User: The site on this DUF3168 domain-containing protein is largely helical and mixes greasy side chains with lysines and small polar groups. How can a nanobody cover such a surface without burying polar groups unpaired?

Target: MNNLRETLQSLLKSIHPDIIVGEESISRVYFQYSSSKAIFPYIVYDLPNSFTDEEQEIFNLDMDIYDNQSDSTNLEQLTNLFWKKLHYYSYIDDNIQFTIYRENRLPPFDEDKRLKRRKLIFQLRYYDRGLNDE

Starting nanobody: ELQLVESGGGLVQAGGSLTVSCAASGRGFSEYTMGWSRQAPGKERELVAVIYFDGITFYADTVKGRFTISRDNAKNTLYLQMNSLKPEDTAMYYCAARRFGPTGKEYWGQGTQVTVSG

Here is the predicted structure of the unmutated complex.
Amino acid sequence: MNNLRETLQSLLKSIHPDIIVGEESISRVYFQYSSSKAIFPYIVYDLPNSFTDEEQEIFNLDMDIYDNQSDSTNLEQLTNLFWKKLHYYSYIDDNIQFTIYRENRLPPFDEDKRLKRRKLIFQLRYYDRGLNDE
Amino acid sequence: ELQLVESGGGLVQAGGSLTVSCAASGRGFSEYTMGWSRQAPGKERELVAVIYFDGITFYADTVKGRFTISRDNAKNTLYLQMNSLKPEDTAMYYCAARRFGPTGKEYWGQGTQVTVSG
């Protein structure tokens, strides 16, 4: 599980890289909960519930993308970038193998005009290769 | 490995224009999200502009409308066109790159100096 989350974190940051503020590299990709210091646009993702199908574990990869600009063009472009790049993305190393598929892209529903959100849902099919079973 | 070398810096008068370039050597340039950051004397490094591997761009508010980031994947080169330059734009400008994928490492150039006088 830690290998999957670390690999996902790095993958998502390769799409939406850190920004440098002063001497600090600040992530804009968060697992489960954003920081109070989050810099827009930022992503919050989660791996809720999994189940086993044959030899694979299947997760939902839930992703929310947030922005605060009245013009949603950048938010839509970033959302499209994730939607395009993650579809059929495949990864394998000694410990894990996974493939990501589009599952659902929800229409915008912005209750608070100051905070805009786009929701993407992917299916992540995961295989623990078990080469280092401890 | 990706190596980044900036060039094109120099002295320019306020209100003038300048283009800085970042030449990349290595494989897979088109898979990189590229960006420019700058650091003025006595100040912290700040993001200037980003161009994602699919061409989407972002700009810091301080440069919107004046600076344009672009890339030429055939020449493995990143550009920053700077117009309407102000003395406050004086800084060392750094090129950065990050490859798509979970094993992607960040790469930085050594910088090119832009000095805006007047």
């Amino acid at each position: 599980m830690n290998n999957l989350r670390e690999t996902l974190q790095s993958l998502l940051k390769s799409i939406h890289p850190d920004i440098i503020v002063g001497e600090e590299s600040i992530s804009r990709v968060y697992f489960q909960y954003s920081s109070s210091k989050a810099i827009f646009p930022y992503i919050v993702y989660d791996l809720p519930n999994s189940f086993t199908d044959e030899e694979q574990e299947i997760f939902n990869l839930d992703m929310d993308i947030y922005d605060n600009q009245s013009d949603s063009t950048n938010l839509e472009q970033l959302t499209n970038l994730f939607w395009k790049k993650l579809h059929y993305y495949s990864y394998i190393d000694d410990n894990i193998q996974f493939t990501i598929y589009r599952e659902n892209r929800l229409p915008p529903f912005d209750e608070d005009k100051r905070l805009k959100r786009r929701k993407l849902i992917f299916q992540l099919r995961y295989y623990d290769r078990g080469l280092n079973d401890e | 490995e990706l190596q980044l070398v900036e060039s094109g810096g120099g002295l320019v008068q306020a209100g003038g224009s300048l283009t800085v370039s970042c030449a990349a050597s290595g494989r897979g340039f088109s898979e990189y999200t590229m960006g420019w950051s700058r650091q003025a004397p006595g100040k912290e490094r700040e993001l200037v502009a980003v161009i994602y591997f699919d061409g989407i761009t972002f700009y810091a508010d301080t440069v919107k409308g004046r600076f344009t980031i672009s890339r030429d994947n055939a020449k493995n080169t990143l550009y920053l066109q700077m117009n309407s330059l102000k003395p406050e734009d004086t800084a060392m400008y750094y090129c950065a790159a990050r490859r798509f994928g979970p094993t992607g490492k960040e790469y930085w150039g050594q910088g090119t100096q832009v000095t805006v006088s007047g």

Expert: We can compare swaps in the binder, each made on the running best, numbering both chains sequentially rather than by an antibody scheme. All structures and effects on binding are computed, not measured.

User: Does E31L+R99M weaken or strengthen the grip?

Expert: Neither; the predicted grip is essentially unchanged. Binder position 31 in CDR1 makes no lasting contact either way, and position 99 in CDR3 only grazes target S14, so neither charge seems to contribute much. The start remains the running best.

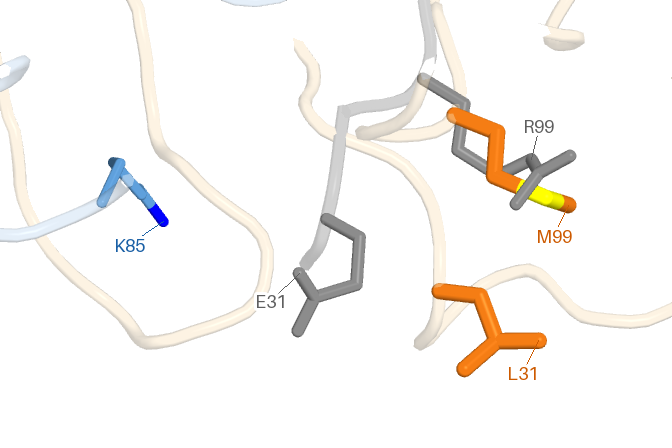
E31L+R99M, with old side chains gray, new ones orange and target K85 blue. Throughout, dashed lines are the polar contacts of just the one model drawn; the discussion ignores those that don't recur across predictions.

User: Would F58T+E106D count as affinity-maturing?

Expert: Yes, predicted affinity improves, making this the running best. The smaller binder T58 still rests against target N74, while binder Y52 gains contact with target L78. Binder E106 had no steady partner, and D106 lies near the like-charged target D18. Better CDR2 packing may explain the gain, though neither swap is isolated.

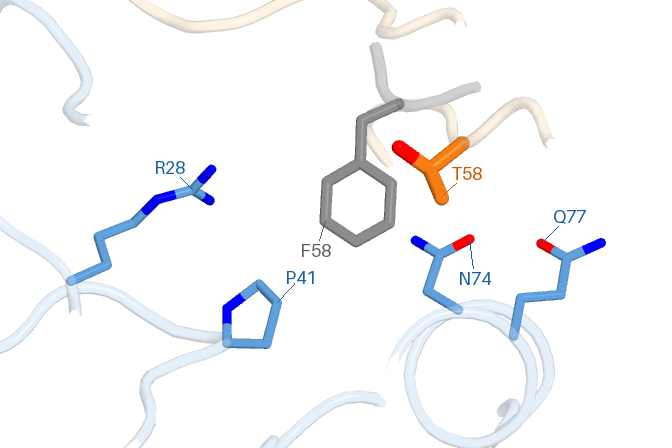
F58T with target R28, P41, N74 and Q77.

User: Might Y59S+P102N bind more poorly?

Expert: Yes, far poorer binding is expected, with no reliable placement on the target. Binder P102 had nestled among target T7, S10, L11 and Y91, where polar asparagine may be a poor substitute for its ring. Binder Y59 had hydrogen-bonded to target N74 through its backbone, which serine could in principle still do.

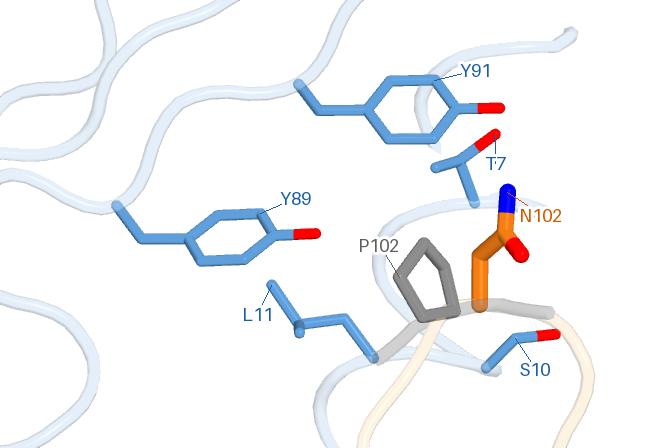
P102N overlaid on the earlier pose, with target T7, S10, L11 and Y91.

User: Is F53Y+I56D predicted to be the better binder?

Expert: Yes, predicted better, and both swaps carry forward. Binder I56 lay against target Q77 and L81; D56 keeps the L81 contact and forms salt bridges with target K84 and K85. Binder F53 touched target I15, L81 and K85, whereas Y53 only brushes K85. Binder Y52 picks up target I15 and K85, including a hydrogen bond to the I15 backbone, while contacts with target P17, I19 and L78 are lost. Pairing the lysines plausibly outweighs those losses.

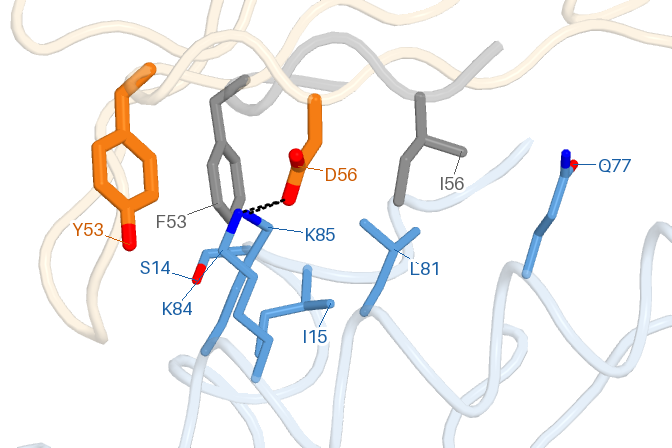
F53Y+I56D with target I15, Q77, L81, K84 and K85.

User: What does R98Y+P102M do to the grip?

Expert: It greatly weakens the predicted grip, leaving no convincing complex. Binder R98 had lain along target K13 and S14, and binder P102 beside target L11 and Y91. Methionine is also nonpolar, so proline's shape may matter, but losing arginine could equally be responsible.

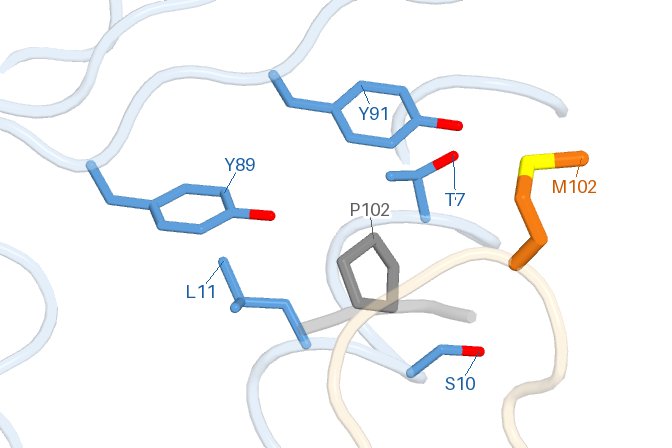
P102M overlaid on the earlier pose, with target L11 and Y91.

User: Would Y59R+R98E mature affinity?

Expert: No, modelled affinity erodes sharply, and the binding mode becomes uncertain. Binder Y59 has no stable contact in the running best, so suspicion falls on replacing R98, whose long side chain covers target K13 and S14, with a shorter acid.

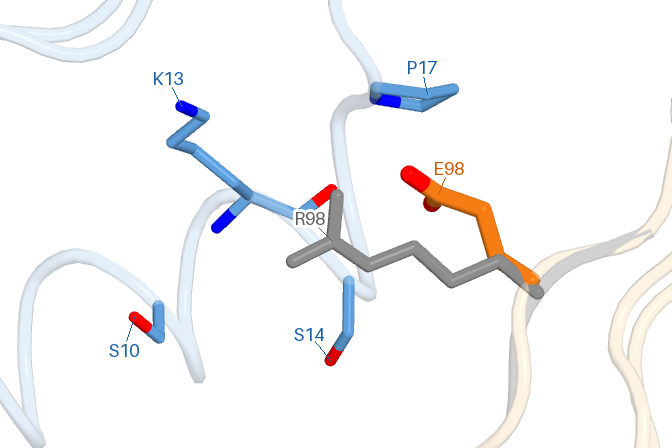
R98E overlaid on the earlier pose, with target S10, K13 and S14.

User: Should we expect poorer binding from D56I+G101S?

Expert: Yes, much poorer binding is expected, without a dependable pose. Isoleucine cannot keep binder D56's salt bridges to target K84 and K85. Serine adds a side chain where binder G101's backbone hydrogen-bonds to target S14. Either could be costly.

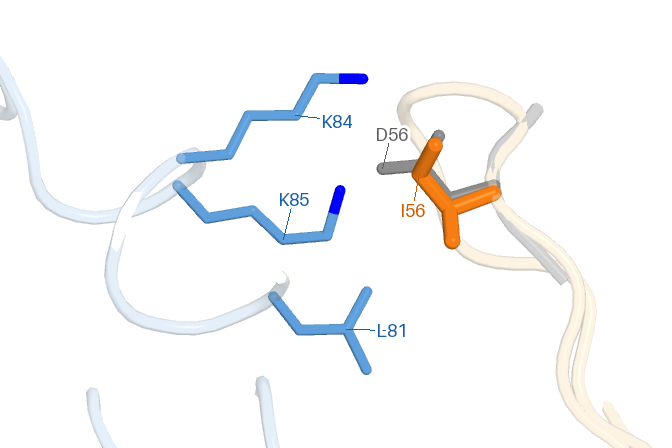
D56I overlaid on the earlier pose, with target L81, K84 and K85.

User: Is T58N+P102E the better design?

Expert: No, it is predicted far worse and finds no clear orientation. Binder T58 touches target L81 in the running best, and asparagine lacks its methyl group. Glutamate would bring charge into binder P102's partly greasy seat by target L11 and Y91, probably an unfavorable exchange.

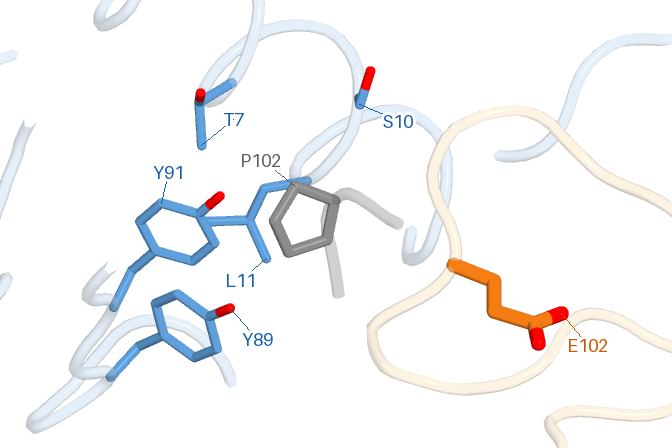
P102E overlaid on the earlier pose, with target T7, L11 and Y91.

User: Does T58N+R98N tighten or loosen the grip?

Expert: The modelled grip loosens greatly, and the new contacts cannot be trusted. Binder N98 may be too short to replace arginine along target K13 and S14. However, T58N again alters the contact with target L81, so the blame cannot be divided.

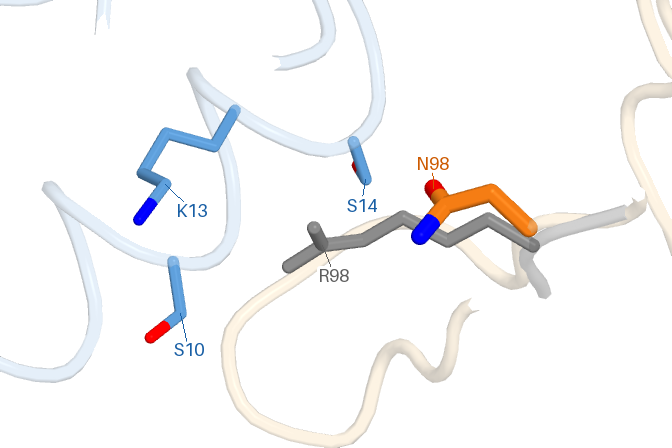
R98N overlaid on the earlier pose, with target S10, K13 and S14.

User: Is R98D+G101Y an affinity-maturing change?

Expert: No, computed affinity falls steeply, with no settled arrangement. Binder R98 and G101 both met target S14. Shortening one and putting a bulky ring on the other plausibly keeps CDR3 from lying against that helix.

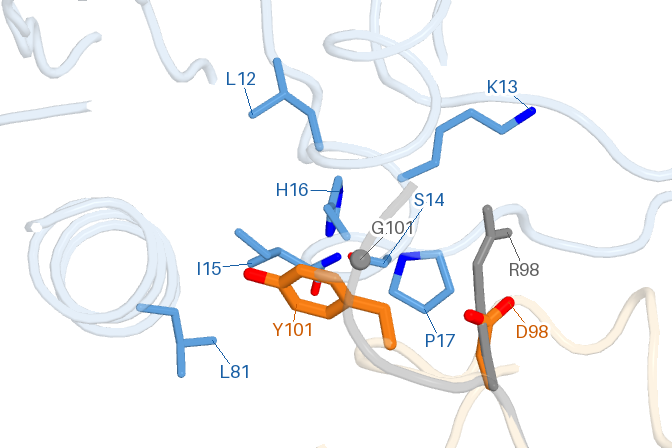
R98D+G101Y overlaid on the earlier pose, with target K13, S14 and I15.

User: Might Y32L+D106P bind more poorly?

Expert: No, it is expected to bind better and becomes the running best. Neither binder position holds a steady target contact before or after, so contacts do not explain this. Proline might stiffen CDR3, but that is conjecture.

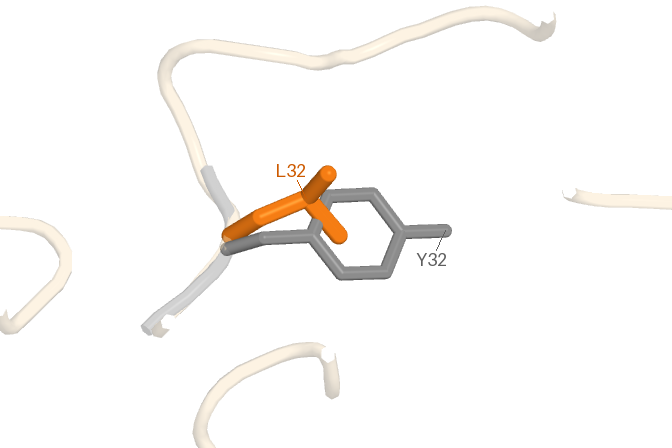
Y32L, with no target residue near enough to draw.

User: Is Y53W+F100V predicted to bind better?

Expert: No, predicted comparable, so the running best stays. Binder F100 covered target L11, I15, K85 and Y89, whereas V100 reaches target L11 and Y91. Binder W53, replacing a tyrosine that only skimmed target K85, takes over the phenylalanine's patch. The pose shifts, gaining packing at target S14 and P17 but losing binder D54's salt bridge to target K84 and framework hydrogen bonds to target N74. One aromatic ring apparently stands in for another.

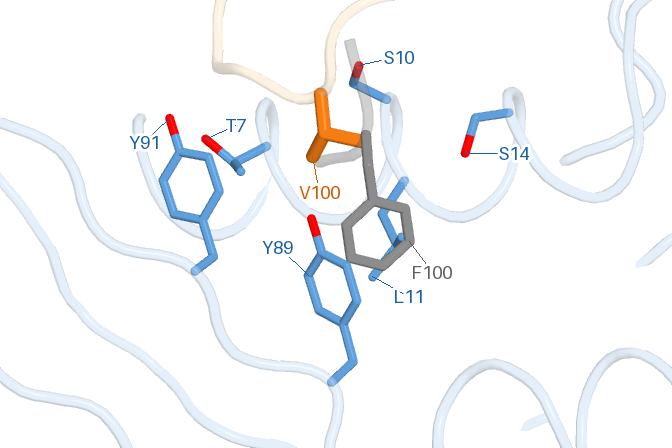
F100V, the old binder overlaid on the new pose, with target L11, Y89 and Y91.

User: Does R98S+R99L weaken or strengthen the grip?

Expert: It weakens the predicted grip severely, leaving the binder's position unresolved. Binder R98 had contacted target S14 and hydrogen-bonded to the backbone of target S10, a reach serine probably lacks. Binder position 99 accepted methionine earlier, making R98S the likelier cause.

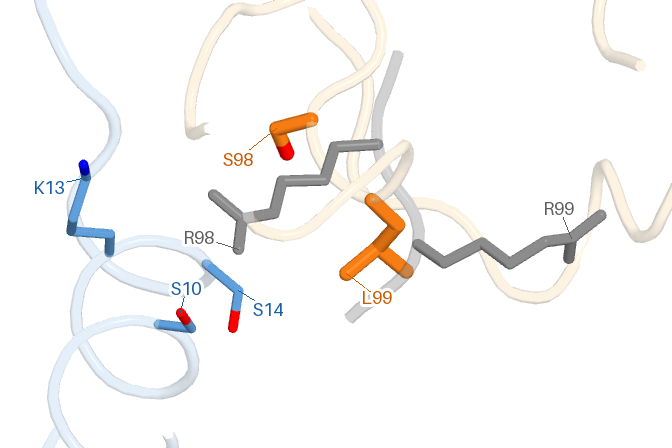
R98S+R99L overlaid on the earlier pose, with target S10, K13 and S14.

User: Would F100W+G101V mature affinity?

Expert: No, predicted affinity drops heavily, and no credible fit emerges. Binder F100 already covers the patch around target L11 and Y89, while binder G101 bonds to target S14. Enlarging both may crowd this close approach.

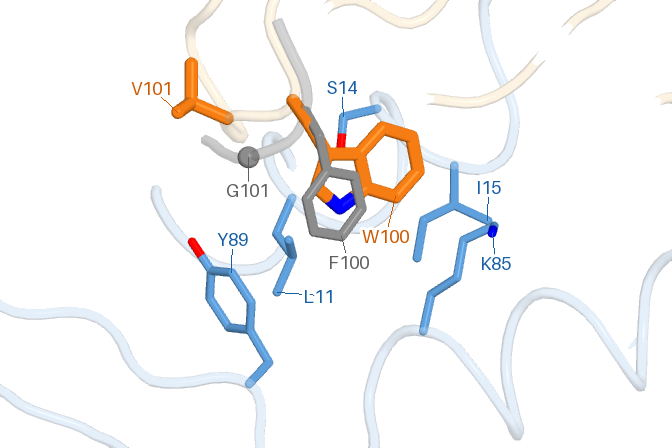
F100W+G101V overlaid on the earlier pose, with target L11, S14 and Y89.

User: Might D56Q+R98L be a poorer binder?

Expert: Yes, it is expected to be far poorer, with no well-defined complex. Glutamine lacks binder D56's charge for target K84 and K85, and leucine cannot reproduce binder R98's hydrogen bond to target S10. Both losses may contribute.

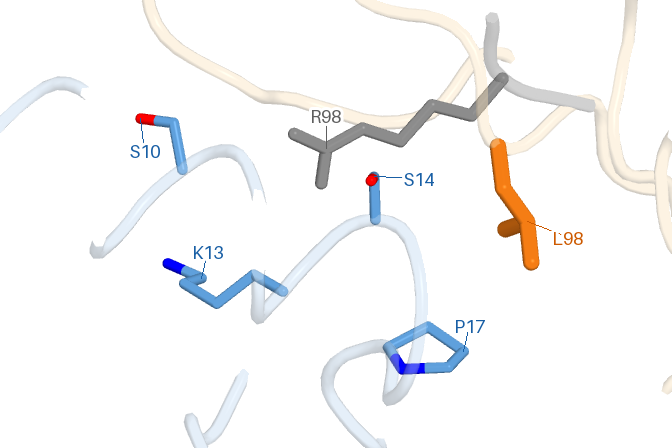
R98L overlaid on the earlier pose, with target S10, K13 and S14.

User: Does T58G+G101V come out ahead?

Expert: No, it is predicted far worse and cannot be placed reliably. Glycine removes binder T58's side chain, which now rests on target Q77. Branched valine may distort the turn that lets binder G101 bond to target S14.

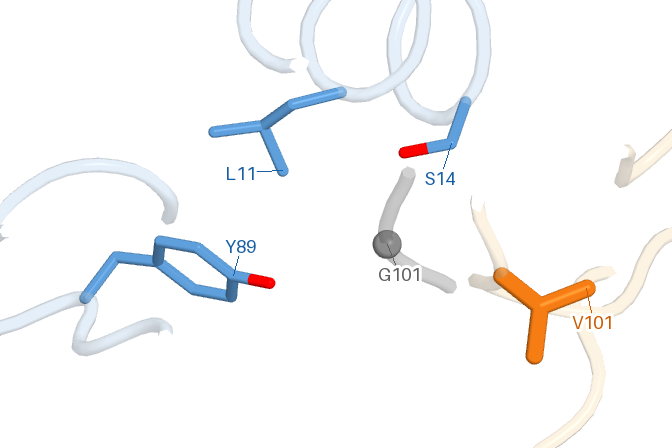
G101V overlaid on the earlier pose, with target L11, S14 and Y89.

User: How does Y53A+F100L affect the grip?

Expert: The predicted grip is much weaker, and the pose is uncertain. Binder F100's ring leaves target L11, I15, K85 and Y89, and binder Y53, which grazed K85, shrinks to alanine. Since valine was tolerated alongside W53, the trouble may be that neither position now offers a ring.

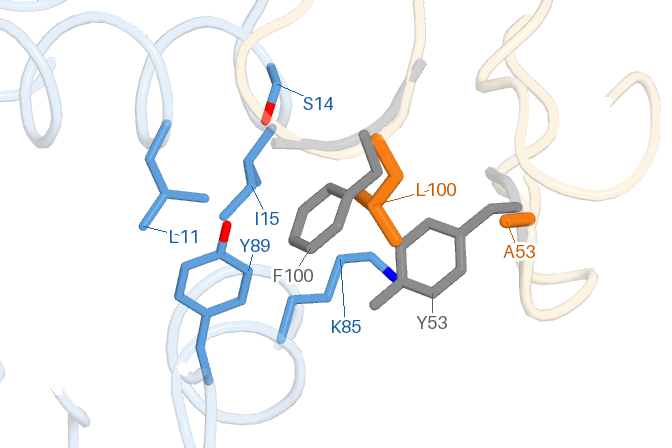
Y53A+F100L overlaid on the earlier pose, with target L11, I15, K85 and Y89.

User: Which design is best overall?

Expert: The one carrying Y32L+F53Y+I56D+F58T+E106P. It is predicted to bind far better than the start, with a confidently modelled interface.

Its sequence: ELQLVESGGGLVQAGGSLTVSCAASGRGFSELTMGWSRQAPGKERELVAVIYYDGDTTYADTVKGRFTISRDNAKNTLYLQMNSLKPEDTAMYYCAARRFGPTGKPYWGQGTQVTVSG

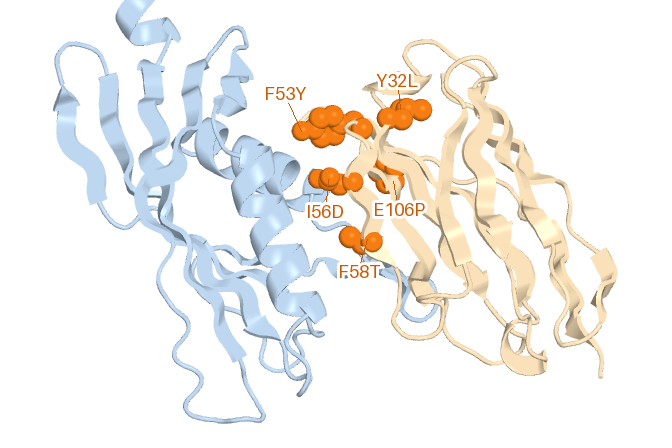
The final complex, with the target pale blue, the binder pale orange and side chains that differ from the start as orange spheres.

User: What does this target want from a binder?

Expert: The predictions favor a CDR3 fitted closely to the helix bearing target S10 and S14. That means a long hydrogen-bond donor at binder R98, no side chain at G101 and a compact ring at P102. The patch of target L11, I15, K85 and Y89 appears to want an aromatic, supplied by binder F100 or, comparably, W53.

In CDR2, they favor binder Y52 against target I15 and L81, the acids at binder D54 and D56 facing target K84 and K85, and a modest threonine at binder position 58. Framework R45 and W108 add packing against target I20, while framework D61 and K64 hydrogen-bond to target N74.

Because the swaps come in pairs, each single-position preference is an inference. Still, the predictions argue against replacing binder R98, G101 or P102, neutralizing D56, or removing the rings at both 53 and 100.